Q: The target is the bacterial UPF0102 protein Athens101428_277: MDRSQNKSIGNVGEELAAEFLRREKYKILGRNINYPFGEIDILARDRDGAIVIVEVKTVRGFGWGGAADLVRHSKQQKLRLLARAITQEFPKNNLRIDVIAIDGDEINHIKNAVF

The starting binder is a nanobody: QVQLQESGGGLVQAGGSLRLSCAASGSISEIDIMGWYRQAPGKEREFVAAITSSGFTVYRDSVKGRFTISRDNAKNTVYLQMNSLKPEDTAVYYCAAIEFYRGGNIGYWGQGTQVTVSS

The two are predicted to dock like this:
């Protein structure tokens, strides 16, 4: 069959991002975590014990710039609220928000992409 | 428009091997990710493996170490080498070509090829 289905085939970007983080020795704590005010694509712990909220973005070609261009202002606000909620669960850990940008040719890990 | 043709499915005894192939044709300059999904009767289609144009691979945990995805860019063909097959690997296997663009994914699917693993 050569049928094209113009619907999402799941989140292959998230699969790629999780594998990238595992190879970098992060521990994946959860994926697709829902709160009433937003969702976390990947929650992970880095080698130093920091808790990391990871937003995964798929882009094409040279169209991606800095972190602000990859994550809209309204999503950045939601991510900050999610970070406050995660801090309650991990009060002794440093916390940060990263972006992993994927464009088919490379996987770019942008640390501290949202403050 | 991308068209995908799978081949290599069949009946195999547990512990055996099969190699699936999927050739892409059409407007393929836009497709950077190729992969395999599978669907058993009465179950949802599930991810198996994917490979980027640069060769970065990812696998479903249950197949890691048994299955190997590879691609031949000159032939626009992706392969899935399936070793140490188990009855739970029985499914229709679908080739997928994945186009990234701002805010999402678009997937193209082949017709599927049946893999049956008997005990």
């Amino acid at each position: 069959m050569d049928r094209s289905q113009n619907k999402s085939i799941g989140n292959v970007g998230e699969e790629l991002a999780a594998e990238f983080l595992r190879r970098e020795k992060y521990k994946i704590l959860g994926r697709n975590i829902n709160y009433p005010f937003g969702e976390i694509d990947i929650l992970a712990r880095d080698r130093d014990g920091a808790i990391v909220i990871v937003e995964v973005k798929t882009v094409r070609g040279f169209g991606w710039g800095g972190a602000a261009d990859l994550v809209r202002h309204s999503k950045q606000q939601k991510l900050r609220l999610l970070a406050r909620a995660i801090t309650q669960e991990f009060p002794k850990n440093n916390l940060r928000i990263d972006v992993i940008a994927i464009d088919g040719d490379e996987i770019n890990h942008i640390k501290n992409a949202v403050f | 428009q991308v068209q995908l043709q799978e081949s290599g499915g069949g009946l195999v005894q547990a512990g055996g091997s099969l190699r699936l192939s999927c050739a892409a044709s059409g407007s393929i300059s836009e497709i950077d990710i190729m992969g395999w999904y599978r669907q058993a009767p009465g179950k949802e289609r599930e991810f198996v493996a994917a490979i980027t144009s640069s060769g970065f691979t990812v696998y479903r945990d249950s197949v890691k170490g048994r299955f190997t995805i590879s691609r031949d860019n000159a032939k626009n063909t992706v392969y899935l080498q399936m070793n140490s097959l188990k009855p739970e690997d029985t499914a229709v296997y679908y080739c997928a070509a994945i186009e990234f663009y701002r805010g999402g994914n678009i997937g193209y699917w082949g017709q599927g090829t049946q893999v049956t693993v008997s005990s």

How does it sit on the target?

A: Its CDR2 region lies against a target helix, with binder Phe56 and Val58 covering target Leu16 and Glu19, while binder Ser53 and Ser54 reach the target's Gly104–Asp105 loop. In CDR3, Ile98 rests on target Ile9 and Val12, and Phe100 meets target Thr58 and Ile102. Numbering runs sequentially along each chain, not by an antibody scheme. All structures and binding effects here are computed, not measured.

Q: Is binding preserved in the Y101G variant?

A: No, it's predicted to be reduced. Binder Tyr101, in CDR3, only grazes target Arg60, yet the glycine variant has no reliable pose. The contacts don't explain this, though glycine may loosen the loop. The starting design remains the baseline.

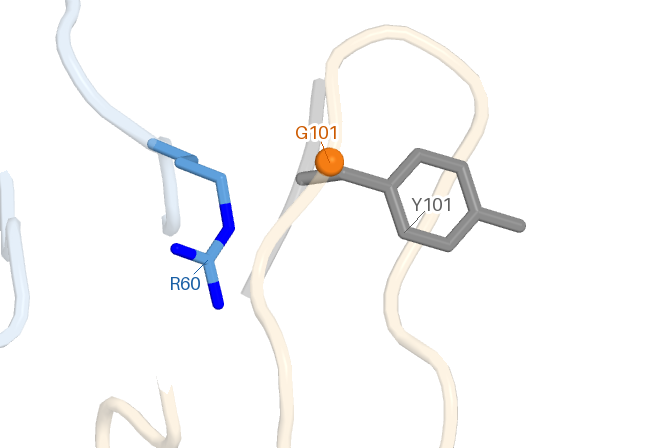
Y101G beside target Arg60, with the old side chain gray, the new one orange and target residues blue. Dashes in these pictures mark polar contacts in a single prediction; the text counts only contacts that most of the models share.

Q: After S53R, does the nanobody bind more or less avidly?

A: Far more avidly, by prediction. In CDR2, Ser53 hydrogen-bonds to target Asp105 and the Gly104 backbone. Arginine keeps a backbone bond to that glycine and forms a salt bridge with the aspartate, which probably outweighs the nearby like charge of target Arg60. This becomes the baseline.

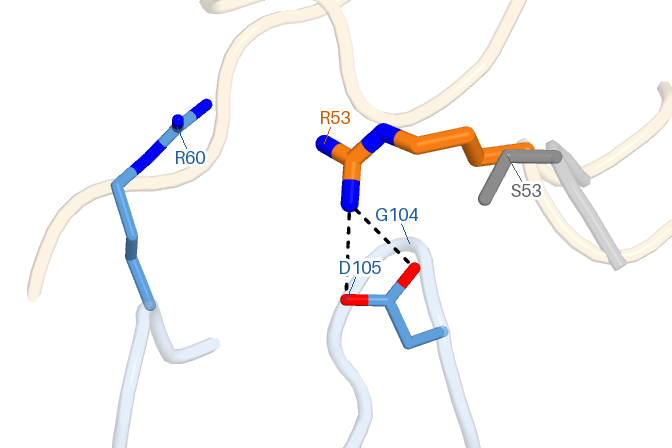
S53R with target Arg60, Gly104 and Asp105.

Q: Does D32Y+G107Y compromise binding relative to the baseline?

A: Yes, severely, in the model. CDR1's Asp32 pairs with target Arg60 and bonds to the target's Gly104 backbone; CDR3's Gly107 brushes target Asn6 and Ile9. The variant cannot be placed reliably. Lost charge or added bulk could be responsible, and neither swap is kept.

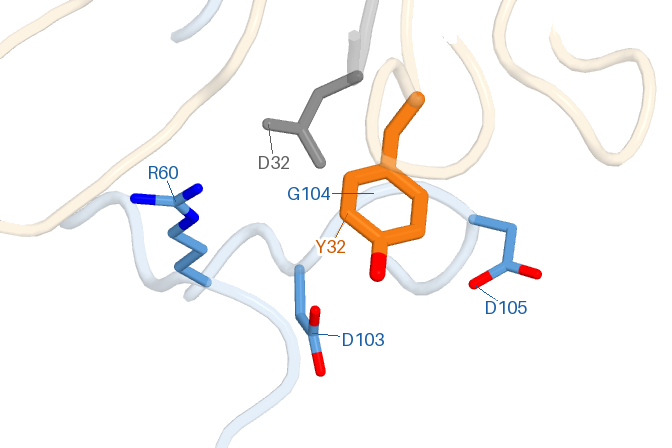
D32Y with target Arg60, Asp103, Gly104 and Asp105.

Q: Is binding preserved with D32E+I106T+G107R?

A: No, predicted binding falls sharply. Glutamate retains binder Asp32's charge but reaches farther, while the CDR3 swaps alter residues that skim the target's N-terminal stretch. With no dependable structure, their effects can't be separated.

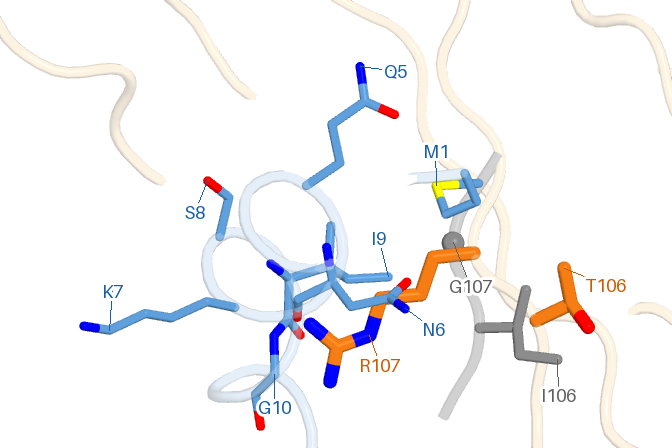
G107R and I106T laid onto the baseline pose, near target Met1, Asn6 and Ile9.

Q: Does I98A+G107F bind more or less avidly?

A: Much less avidly, the prediction suggests, and no clear pose emerges. Alanine would give up much of binder Ile98's hydrophobic contact with target Ile9 and Val12, although the new phenylalanine may also interfere.

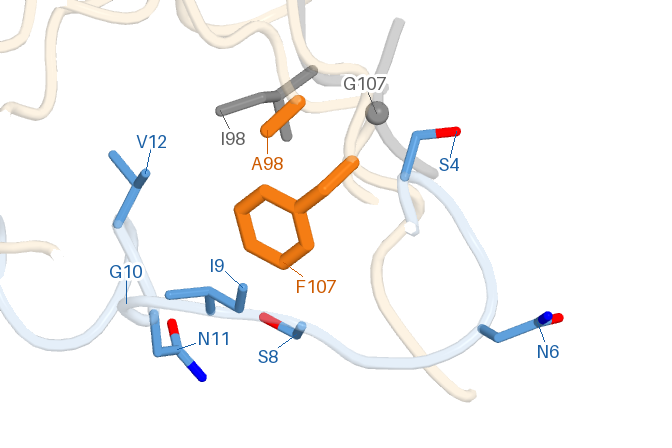
G107F and I98A near target Asn6, Ile9 and Val12.

Q: Does S54R+E99D+F100R compromise binding?

A: Yes, the computed loss is large, and the pose uncertain. Binder Phe100 lies against target Val12, Thr58, Ile102 and Asp103, a partly hydrophobic patch that probably suits a ring better than arginine. But binder Ser54 also has hydrogen bonds to the target loop at stake, while binder Glu99 has little contact to lose.

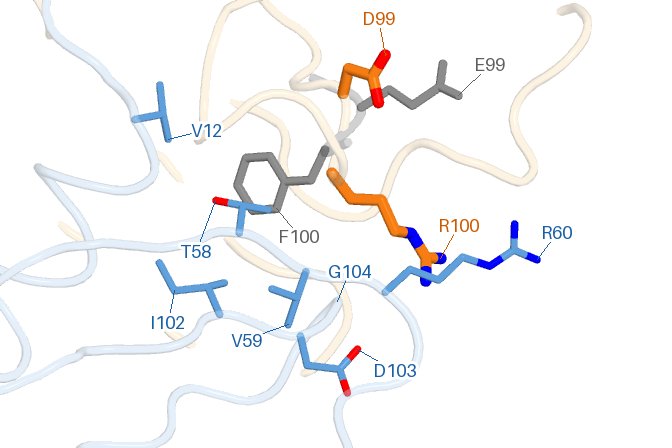
F100R and E99D near target Val12, Thr58, Arg60 and Ile102.

Q: Is binding preserved in the T52M+R102Y variant?

A: Preserved and improved, as modelled. Binder Thr52 touches target Leu16 and Gly104; the longer methionine spans target Leu16, Glu106 and Ile107, though binder Ser54 loses a hydrogen bond. Binder Arg102 has only glancing contacts, and its tyrosine replacement no steady ones. Wider hydrophobic coverage is a plausible cause, but neither swap is isolated. Both join the baseline.

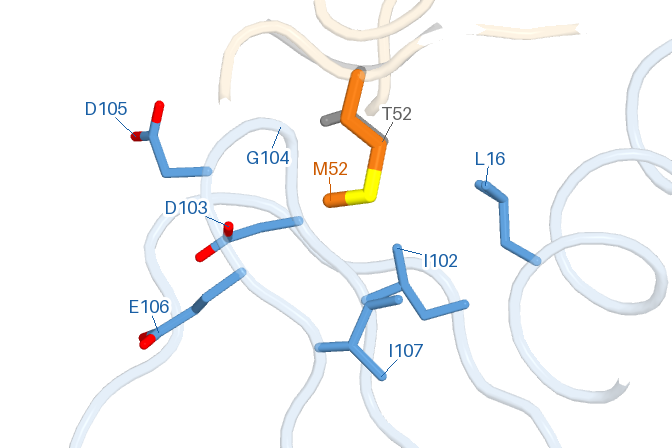
T52M with target Leu16, Gly104, Glu106 and Ile107.

Q: After R53E+F56Y, is binding more or less avid?

A: Far less avid, by prediction, with no trustworthy pose. Glutamate would face target Asp105 with a like charge where binder Arg53 forms a salt bridge. Tyrosine adds a hydroxyl to binder Phe56, which nestles among target Leu16, Glu19, Phe20, Arg23 and Ile107. Either could hurt.

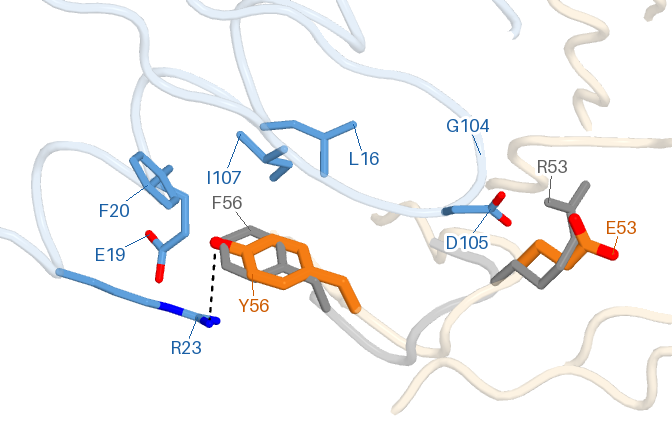
F56Y and R53E near target Leu16, Phe20, Asp105 and Ile107.

Q: Does M52Y+R53L+I98M compromise binding?

A: Yes, heavily, according to the model. Leucine cannot form the salt bridge with target Asp105, tyrosine brings a rigid ring toward target Leu16, and methionine reshapes the side chain facing target Ile9 and Val12. The variant's placement is unresolved, so these remain possible causes.

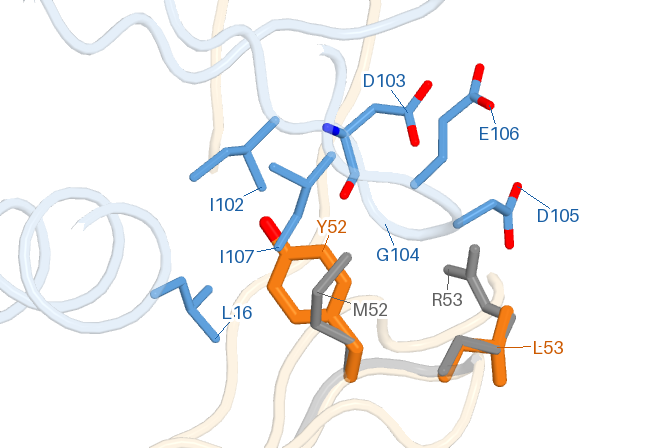
M52Y and R53L laid onto the baseline pose, near target Leu16, Asp105 and Ile107.

Q: Is binding preserved with V58D?

A: No, it's predicted to be greatly reduced, without a settled pose. Binder Val58 sits against Glu15, Leu16 and Glu19 on the target helix. Aspartate there likely sacrifices nonpolar contact and repels both glutamates.

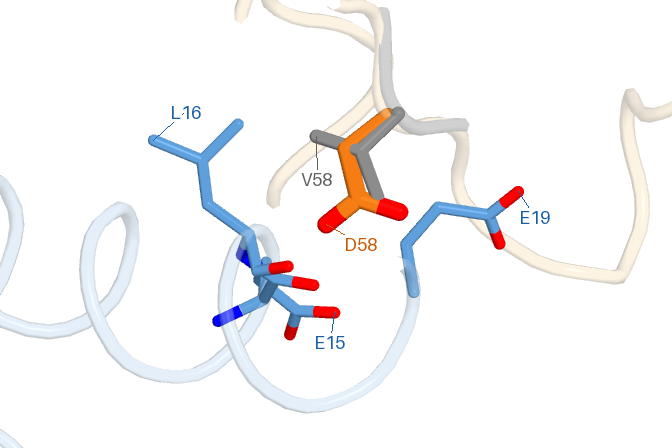
V58D laid onto the baseline pose, beside target Glu15, Leu16 and Glu19.

Q: After G107D, does the nanobody bind more or less avidly?

A: Apparently neither; predicted binding looks unchanged. Aspartate rests against target Ile9, which glycine only brushes. Elsewhere, binder Arg53 gains packing with target Asp105, and binder Glu30 loses a backbone hydrogen bond to target Arg60. The baseline keeps glycine.

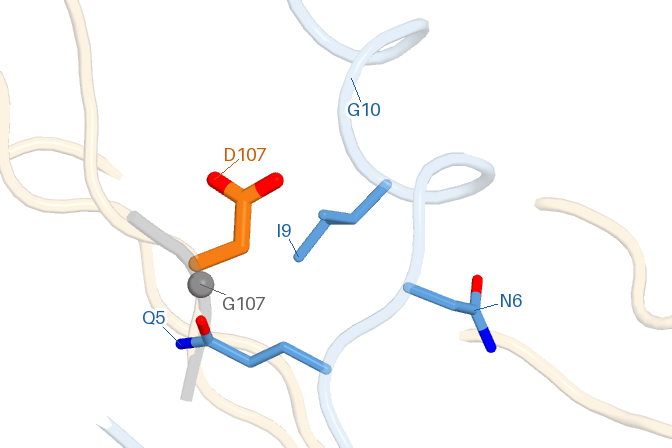
G107D with target Gln5, Asn6, Ile9 and Gly10.

Q: Does M52N+V58M compromise binding?

A: Yes, a large loss is predicted, and the pose is unclear. Both binder positions touch target Leu16. Asparagine is shorter and more polar than the methionine it replaces, while methionine in place of valine may crowd the helix.

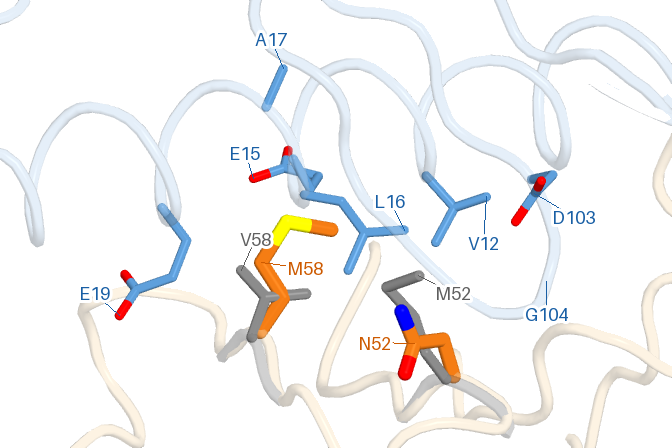
M52N and V58M laid onto the baseline pose, near target Glu15, Leu16 and Glu19.

Q: Is binding preserved in the G107M variant?

A: Yes, essentially preserved in the model. Methionine also settles against target Ile9, while binder Glu30 loses its salt bridge and backbone bond to target Arg60. Extra contact here seems to bring no net benefit, so the baseline stands.

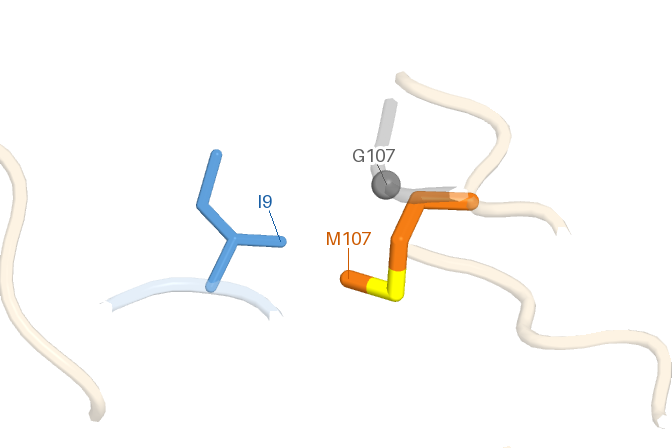
G107M beside target Ile9.

Q: Does D32S+G107L bind more or less avidly?

A: Much less avidly, by prediction. Serine trades binder Asp32's salt bridge with target Arg60 for a hydrogen bond to target Asp105, and leucine meets target Ile9. Binder Glu30 also loses its backbone bond to that arginine. Since binder position 107 tolerates aspartate and methionine, suspicion leans toward serine, without proof.

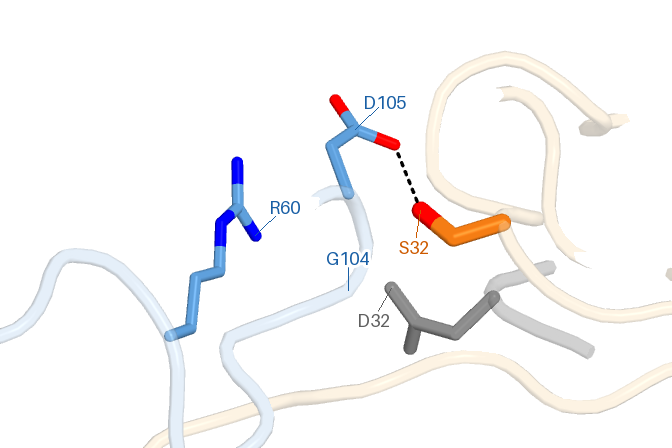
D32S with target Arg60, Gly104 and Asp105.

Q: Does D32H+N105S+Y108D compromise binding?

A: No, it's a predicted improvement, and all three enter the baseline. Binder His32 hydrogen-bonds to target Asp105, as serine does, but also packs against it. The binder's salt bridges to target Arg60 disappear, while binder Tyr37 and Thr57 gain hydrogen bonds to the target's Ile9 backbone and Arg23, respectively. In CDR3, Ser105 remains marginal and Asp108, like the tyrosine before it, makes no lasting contact. Histidine's closer fit may help, but the credit can't be divided.

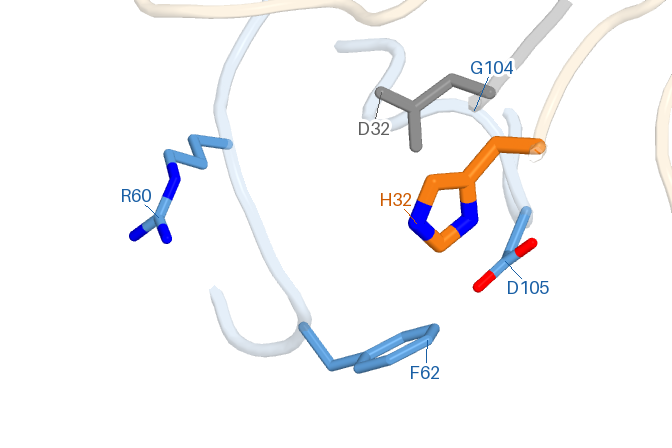
D32H with target Arg60, Phe62, Gly104 and Asp105.

Q: Is binding preserved with M52K+Y102E+I106F?

A: No, computed binding drops steeply. Binder Lys52 still touches target Leu16 and bonds to the target loop's backbone, but gives up methionine's packing against target Asp105, Glu106 and Ile107. Binder Arg53 loses its salt bridge too. Binder Glu102 lacks the hydrogen bond that tyrosine now makes to the target's Leu70 backbone. Binder Phe106 gains contact with target Met1 and Asn6, apparently too little to compensate.

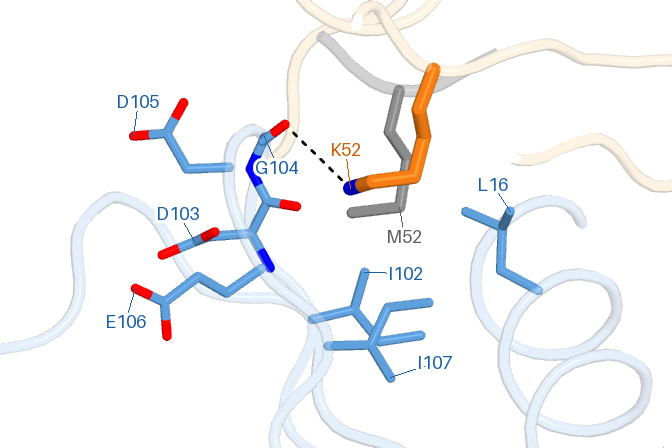
M52K with target Leu16, Asp103, Gly104, Asp105 and Ile107.

Q: Which design ranks best overall?

A: D32H+T52M+S53R+R102Y+N105S+Y108D, which is predicted to bind far better than the start and has a confidently modelled interface: QVQLQESGGGLVQAGGSLRLSCAASGSISEIHIMGWYRQAPGKEREFVAAIMRSGFTVYRDSVKGRFTISRDNAKNTVYLQMNSLKPEDTAVYYCAAIEFYYGGSIGDWGQGTQVTVSS

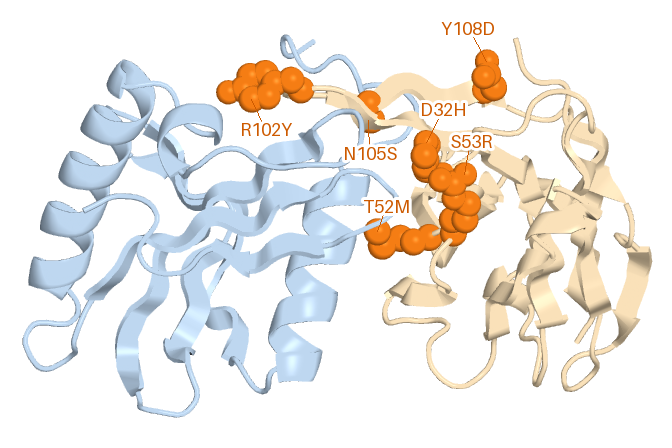
The final complex, with the target pale blue, the binder pale orange and side chains that differ from the start as orange spheres.

Q: What does this target want from a binder?

A: The predictions most clearly favor arginine at binder position 53, pairing with target Asp105. Around the same loop they favor histidine at binder position 32 and a flexible, nonpolar methionine at 52, though both are supported only alongside other swaps. Hydrophobic binder residues appear to carry much of the rest: Phe56 and Val58 on the helix around target Leu16, Ile98 on target Ile9 and Val12, and Phe100 between that helix and the target's strands.

They argue against aspartate at binder position 58, facing the target's glutamates, and glycine at binder position 101. With less certainty, they disfavor combinations that remove the binder's positive charge at 53, put polar residues at 52, or replace its hydrophobic anchors. Binder position 107 accepts aspartate or methionine, with no predicted gain.